The binder covered a surface of bacterial peptide-methionine (R)-S-oxide reductase where several strands are bordered by loops, presenting aromatic and aliphatic side chains among arginines. The binder itself was a helical minibinder of 65 residues. All structures and outcomes described here were computed rather than measured, and real binding may differ.

Target sequence: MNKTEKEWQKELSPEQFAICRKKGTERAFTGRYYDCKDTGTYLCSCCANELFSSETKYDSGSGWPSFWEPMEDAIKTESDNSIGMQRVEVLCKECGAHLGHVFEDGPQPTGLRYCINSVSLKLNKD

Starting binder sequence: DSPETIMNKVVDLGQKLLMDYPKMDLKGFAEKLREVFESQYGEKIPEKTLKKAMEELEKEKKKNQ

In the starting model, binder helix 1 supplied most of the interface, with its M19 lying against target W64, H101, F103 and C115. Helix 2 met the target loop spanning S82 to M85, and helix 3 reached target F29 and Y34. This design was the first lead.

Trial 1 made E60->M in helix 3, and the predicted hold on the target was about as firm as before. The glutamate had only grazed target R27, A28 and F29, and methionine likewise just brushed R27 and F29. The change was not kept.

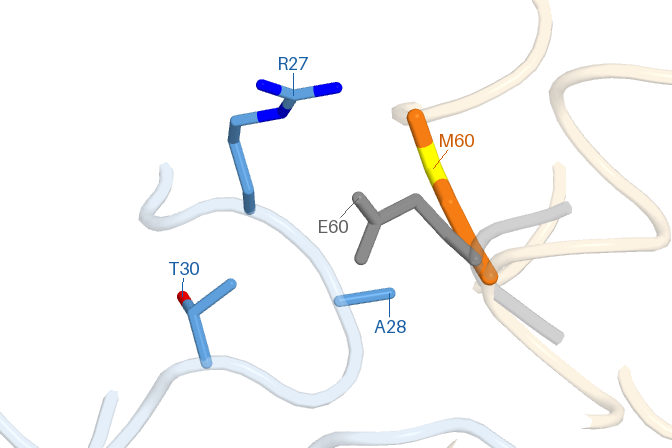
E60->M near target R27, A28 and T30, with the old side chain gray, the new one orange and target residues blue. Dashes in these pictures mark polar contacts in a single prediction; the text goes by what most predictions agree on, which may be fewer bonds.

Trial 2, K32->S in helix 2, gave a worse predicted binder. The lysine had rested against target M85, which a short serine might not reach, but the variant could not be placed reliably, so the cause remained uncertain. K32 stayed.

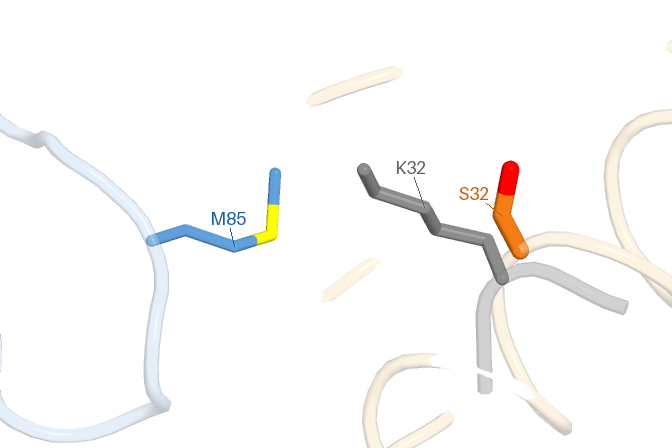
K32->S beside target M85.

Trial 3 combined K16->E in helix 1 with V36->I in helix 2, and the variant was predicted to bind more tightly than the current lead. Like the lysine, E16 lay against target I83, but it added a hydrogen bond to target T25 and a salt bridge to target R87. The larger I36 made fuller contact with target M85. Both charge pairing and nonpolar contact may have helped, and the changes were carried forward together.

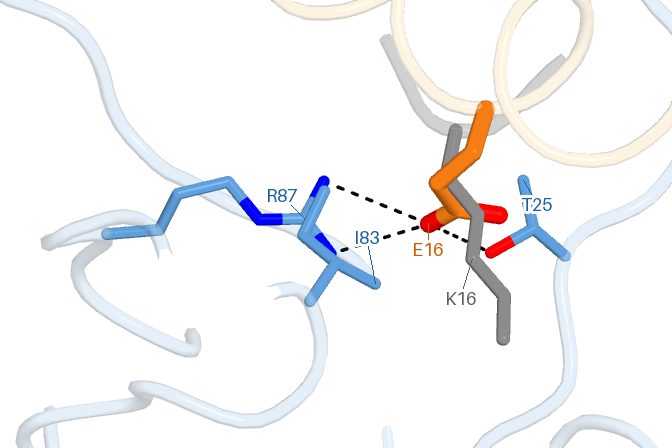
K16->E among target T25, I83 and R87.

In trial 4, the computed effect of N64->I in helix 3 was unfavorable for binding. The asparagine had lain against target F29 and T30, whereas isoleucine found no lasting partner, and neighboring binder Q65 also left F29. Greater hydrophobicity apparently offered nothing without contact, and N64 was retained.

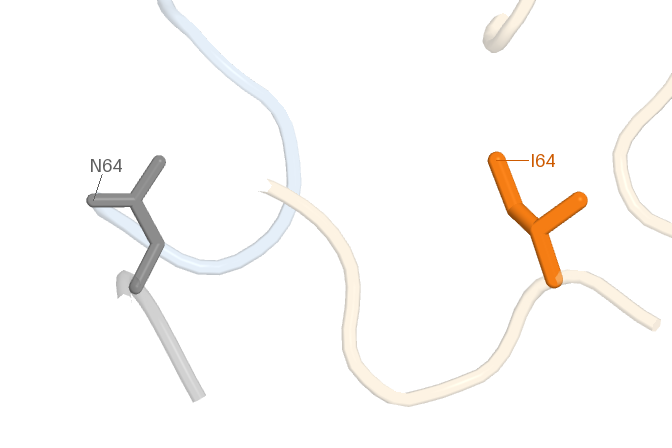
N64->I, with the old binder laid onto the new pose and no target residue close enough to draw.

Trial 5 paired Y21->F, in the loop after helix 1, with E60->K, and the modelled hold was far looser than the current lead's. In that lead, Y21 met target M85 and E60 formed a salt bridge with target R27. The variant had no dependable placement, so repulsion from R27 and loss of the tyrosine hydroxyl were only possible explanations. Neither change was kept.

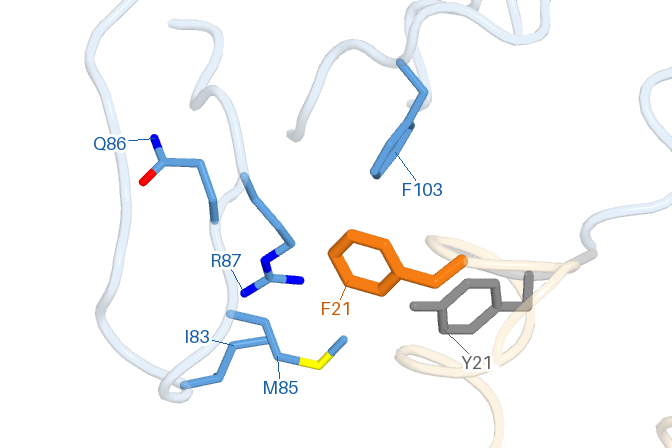
Y21->F near target I83, M85, Q86, R87 and F103.

Trial 6, Q15->D with E16->K in helix 1, yielded a worse binder in the prediction. D15 added a salt bridge to target R27 and contact with target W64, but K16 lost the glutamate's bonds to target T25 and R87. Returning a positive charge to the vicinity of R87 may have outweighed the gain. The pair was dropped.

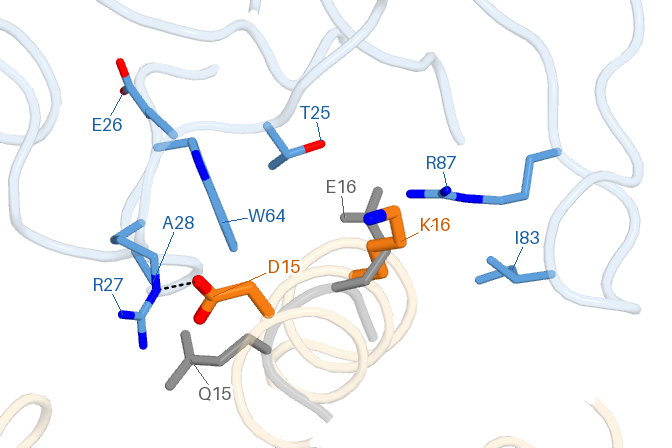
Q15->D and E16->K with nearby target residues including T25, R27, W64, I83 and R87.

Trial 7 set L17->I in helix 1 against the current lead, and the variant was expected to bind more weakly. Neither isomer made more than glancing contact with the target, but binder L13 lost target I83 and binder Y21 lost target M85. Branching nearer the backbone may have disturbed these neighbors, despite gains elsewhere. L17 remained.

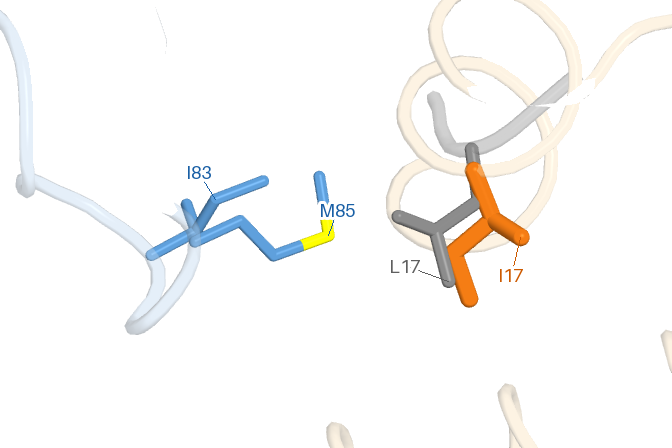
L17->I beside target I83 and M85.

In trial 8, the predicted effect of M19->Y was strongly unfavorable. Methionine had nestled among target W64, H101, F103 and C115, with its backbone hydrogen-bonded to target R113. No trustworthy pose emerged with tyrosine, perhaps because a rigid ring could not fit a space suited to a flexible chain. The change was discarded.

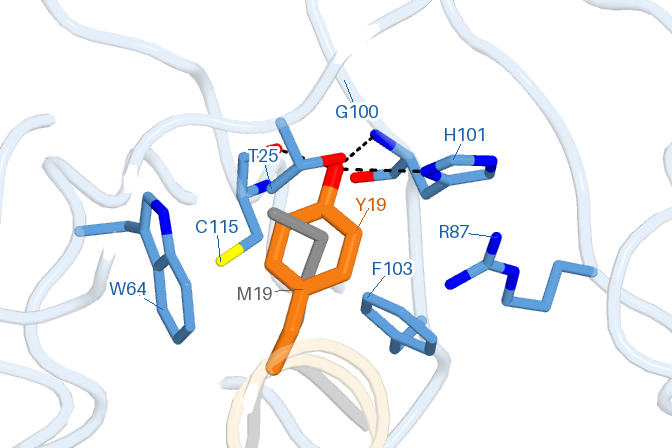
M19->Y among target residues including W64, H101, F103 and C115.

Trial 9 introduced L18->F and M19->G, and the computed hold was looser than that of the current lead. F18 kept the leucine's contact with target W64 and added target A28. Glycine preserved the backbone bond to target R113 but gave up all the methionine's side-chain contacts, while binder E16 lost target T25 and I83. The vacated space was a plausible cause, though not an isolated one, and neither change advanced.

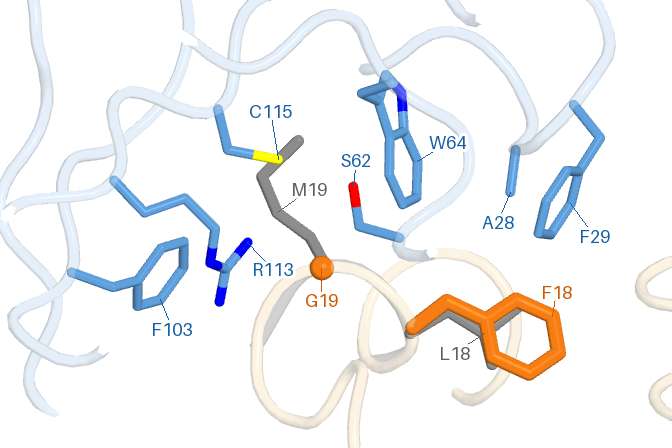
L18->F and M19->G with target residues including A28, W64, F103, R113 and C115.

Trial 10, D20->A in helix 1 with Q40->K in helix 2, produced a better predicted binder. Alanine gave up the aspartate's salt bridge to target R87 and contact with target M85, stayed against target F103, and gained a backbone hydrogen bond to target R113. Binder position 40 left target I83 and moved its hydrogen bond from the backbone of target G84 to that of S82. The contributions could not be separated, and both changes entered the current lead.

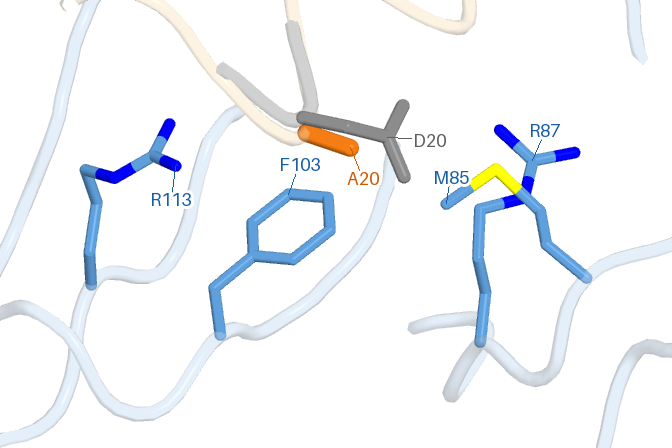
D20->A near target M85, R87, F103 and R113.

Trial 11 compared A20->E with the current lead, and the variant was predicted to bind far more weakly. Glutamate retained the alanine's contacts and also reached target M85 and R87, but formed no salt bridge. Crowding or a partly buried, unpaired charge could explain why more contact did not help. A20 was kept.

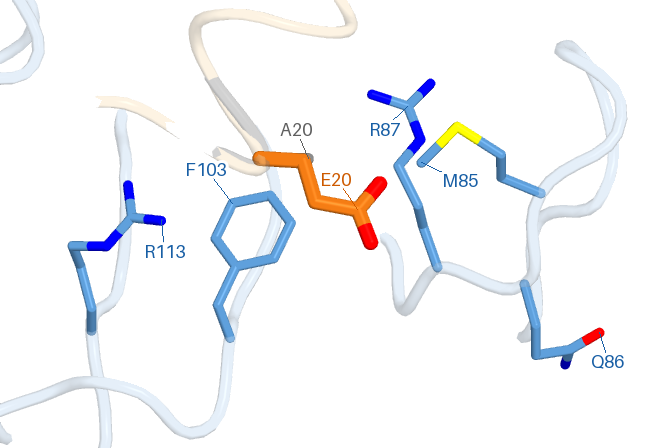
A20->E near target M85, Q86, R87, F103 and R113.

In trial 12, the modelled effect of Q15->M with I36->M was unfavorable. Both methionines broadened their contacts, M15 to target A28 and W64 as well as R27, and M36 to target I83 and M85. However, the glutamine's hydrogen bond to the target A28 backbone disappeared, as did the bond from binder K40 to target S82. The added packing seemingly did not repay these losses, and the pair was set aside.

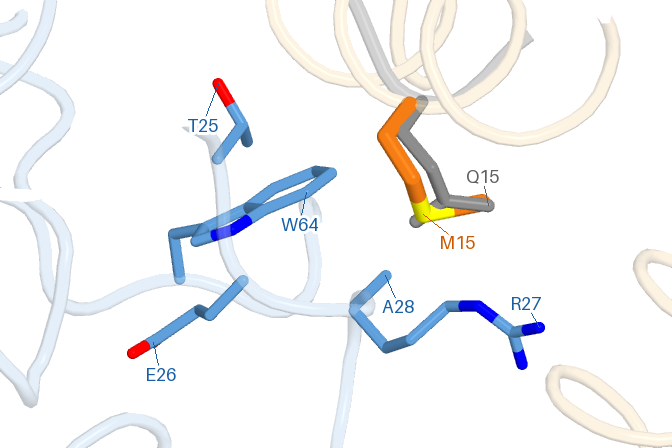
Q15->M beside target T25, E26, R27, A28 and W64.

Trial 13 made E16->K and A20->I, and the predicted hold was far looser. The binder adopted a different pose, with K16 at target L43 and E50, and I20 at target S45, A48 and K122. Losing the charge pair with target R87 while adding bulk beside target F103 may have disfavored the original arrangement. The current lead stood.

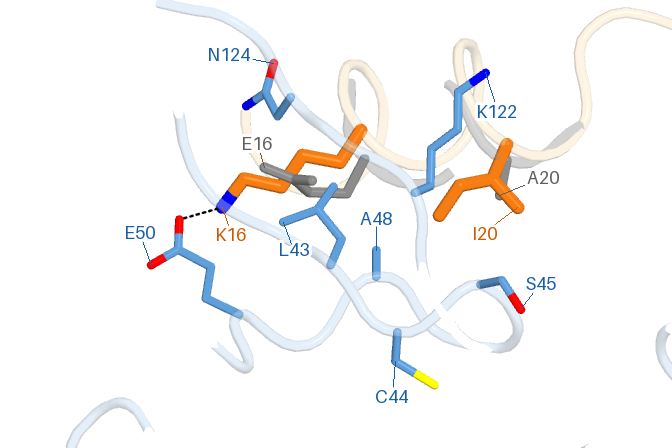
E16->K and A20->I, with the old binder laid onto the new pose, near target residues including L43, S45, A48, E50 and K122.

Trial 14, Y21->M, brought essentially no change in predicted binding. Tyrosine had leaned on target M85 and methionine only skimmed it, suggesting that close contact there was not essential. The current lead kept Y21.

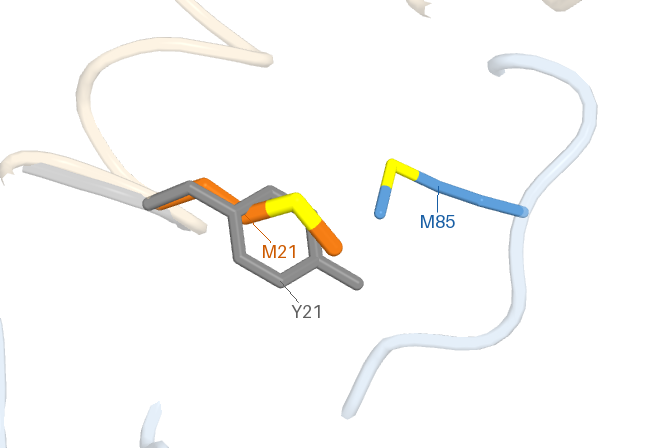
Y21->M beside target M85.

Trial 15 tested E60->L, and the variant was computed to bind more tightly than the current lead. The glutamate by then made only marginal contact with target A28 and F29, whereas leucine settled against the F29 ring. Methionine had not done so in trial 1, albeit in an earlier background, so shape probably mattered as well as hydrophobicity. L60 was carried forward.

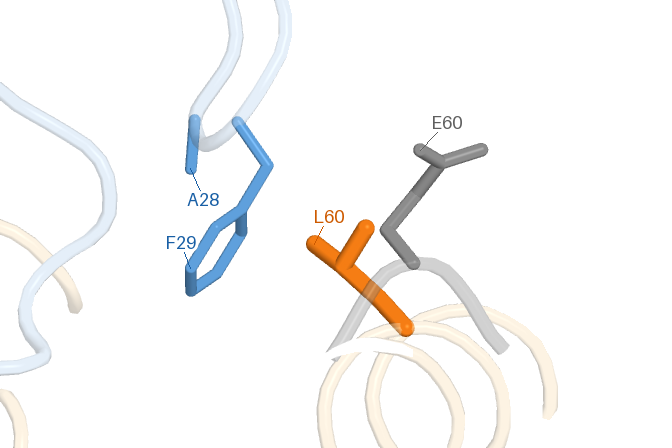
E60->L beside target A28 and F29.

In trial 16, the expected effect of L13->I in helix 1 with N64->M was strongly unfavorable. I13 lost the leucine's contact with target I83, while M64 stayed on target F29 and added target S62. New contacts elsewhere, including binder L17 and I36 with target M85, did not compensate. Either change could have been responsible, and both were dropped.

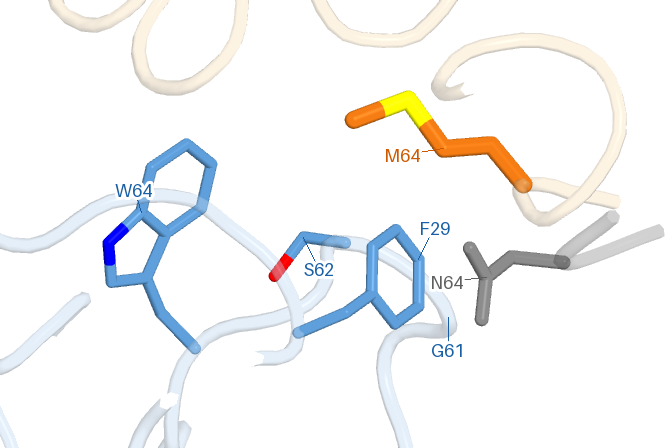
N64->M, with the old binder laid onto the new pose, near target F29, G61, S62 and W64.

Trial 17 combined L18->K with L60->M, and the modelled hold was far looser than the current lead's. K18 still lay against target W64 but brought a charge to that aromatic surface. Binder position 60 shifted from target F29 to R27, and binder N64 also lost F29. Both nonpolar patches may have suffered, and the leucines were retained.

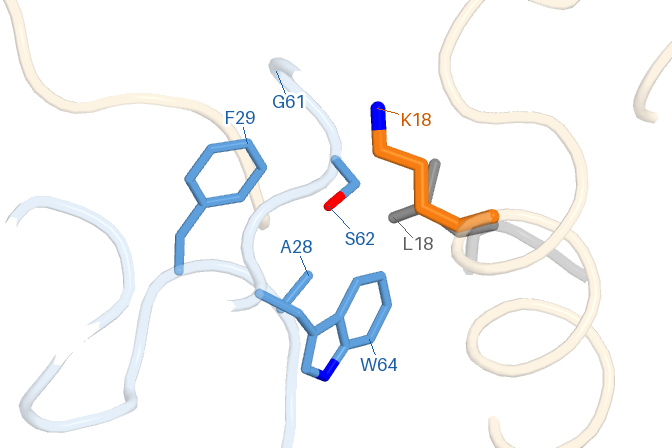
L18->K near target A28, F29, G61, S62 and W64.

Trial 18, L13->F, gave a far worse predicted binder. Both side chains rested against target I83, so the contacts did not explain the result, although the larger ring may have fitted poorly. The change was not adopted.

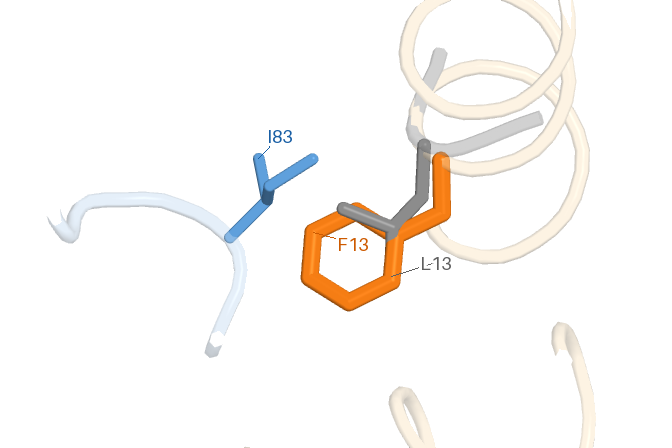
L13->F beside target I83.

The best design overall came from trial 15. It carried K16->E, D20->A, V36->I, Q40->K and E60->L, had a confidently modelled interface, and was predicted to bind far better than the start.

Final binder sequence: DSPETIMNKVVDLGQELLMAYPKMDLKGFAEKLREIFESKYGEKIPEKTLKKAMEELEKLKKKNQ

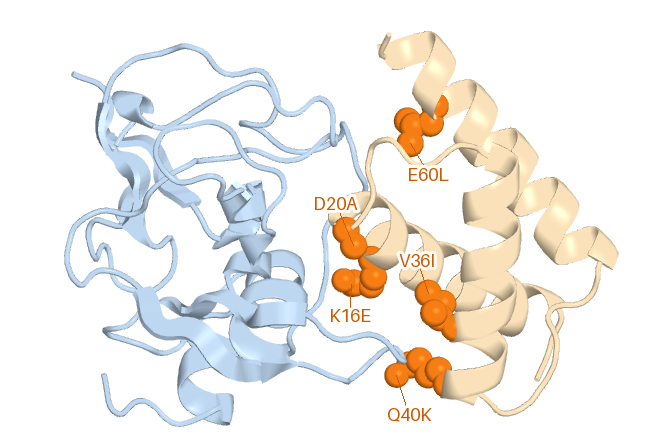
The whole final complex, with the target pale blue, the binder pale orange and side chains that differ from the start as orange spheres.

Taken together, the predictions favored an interface carried by binder helix 1. At its center were a flexible M19 among target W64, F103 and C115, a nonpolar L18 on target W64, and a small A20 beside target F103, with the backbones of binder residues 19 and 20 bonded to target R113. Around these, the preferred designs used E16 to pair with target R87 and T25, Q15 to bond to the target A28 backbone, and L13 to cover target I83. In helix 3, L60 and N64 suited target F29, while I36 and K40 in helix 2 were supported only as parts of paired changes.

The predictions argued against phenylalanine at binder position 13, tyrosine at 19, glutamate at 20, isoleucine at 17 or 64, and serine at 32. Changes to lysine at 16, 18 or 60 and to glycine at 19 also fared poorly, though only in combinations. Side chains that matched the local shape and charge were favored over those that simply touched more of the target.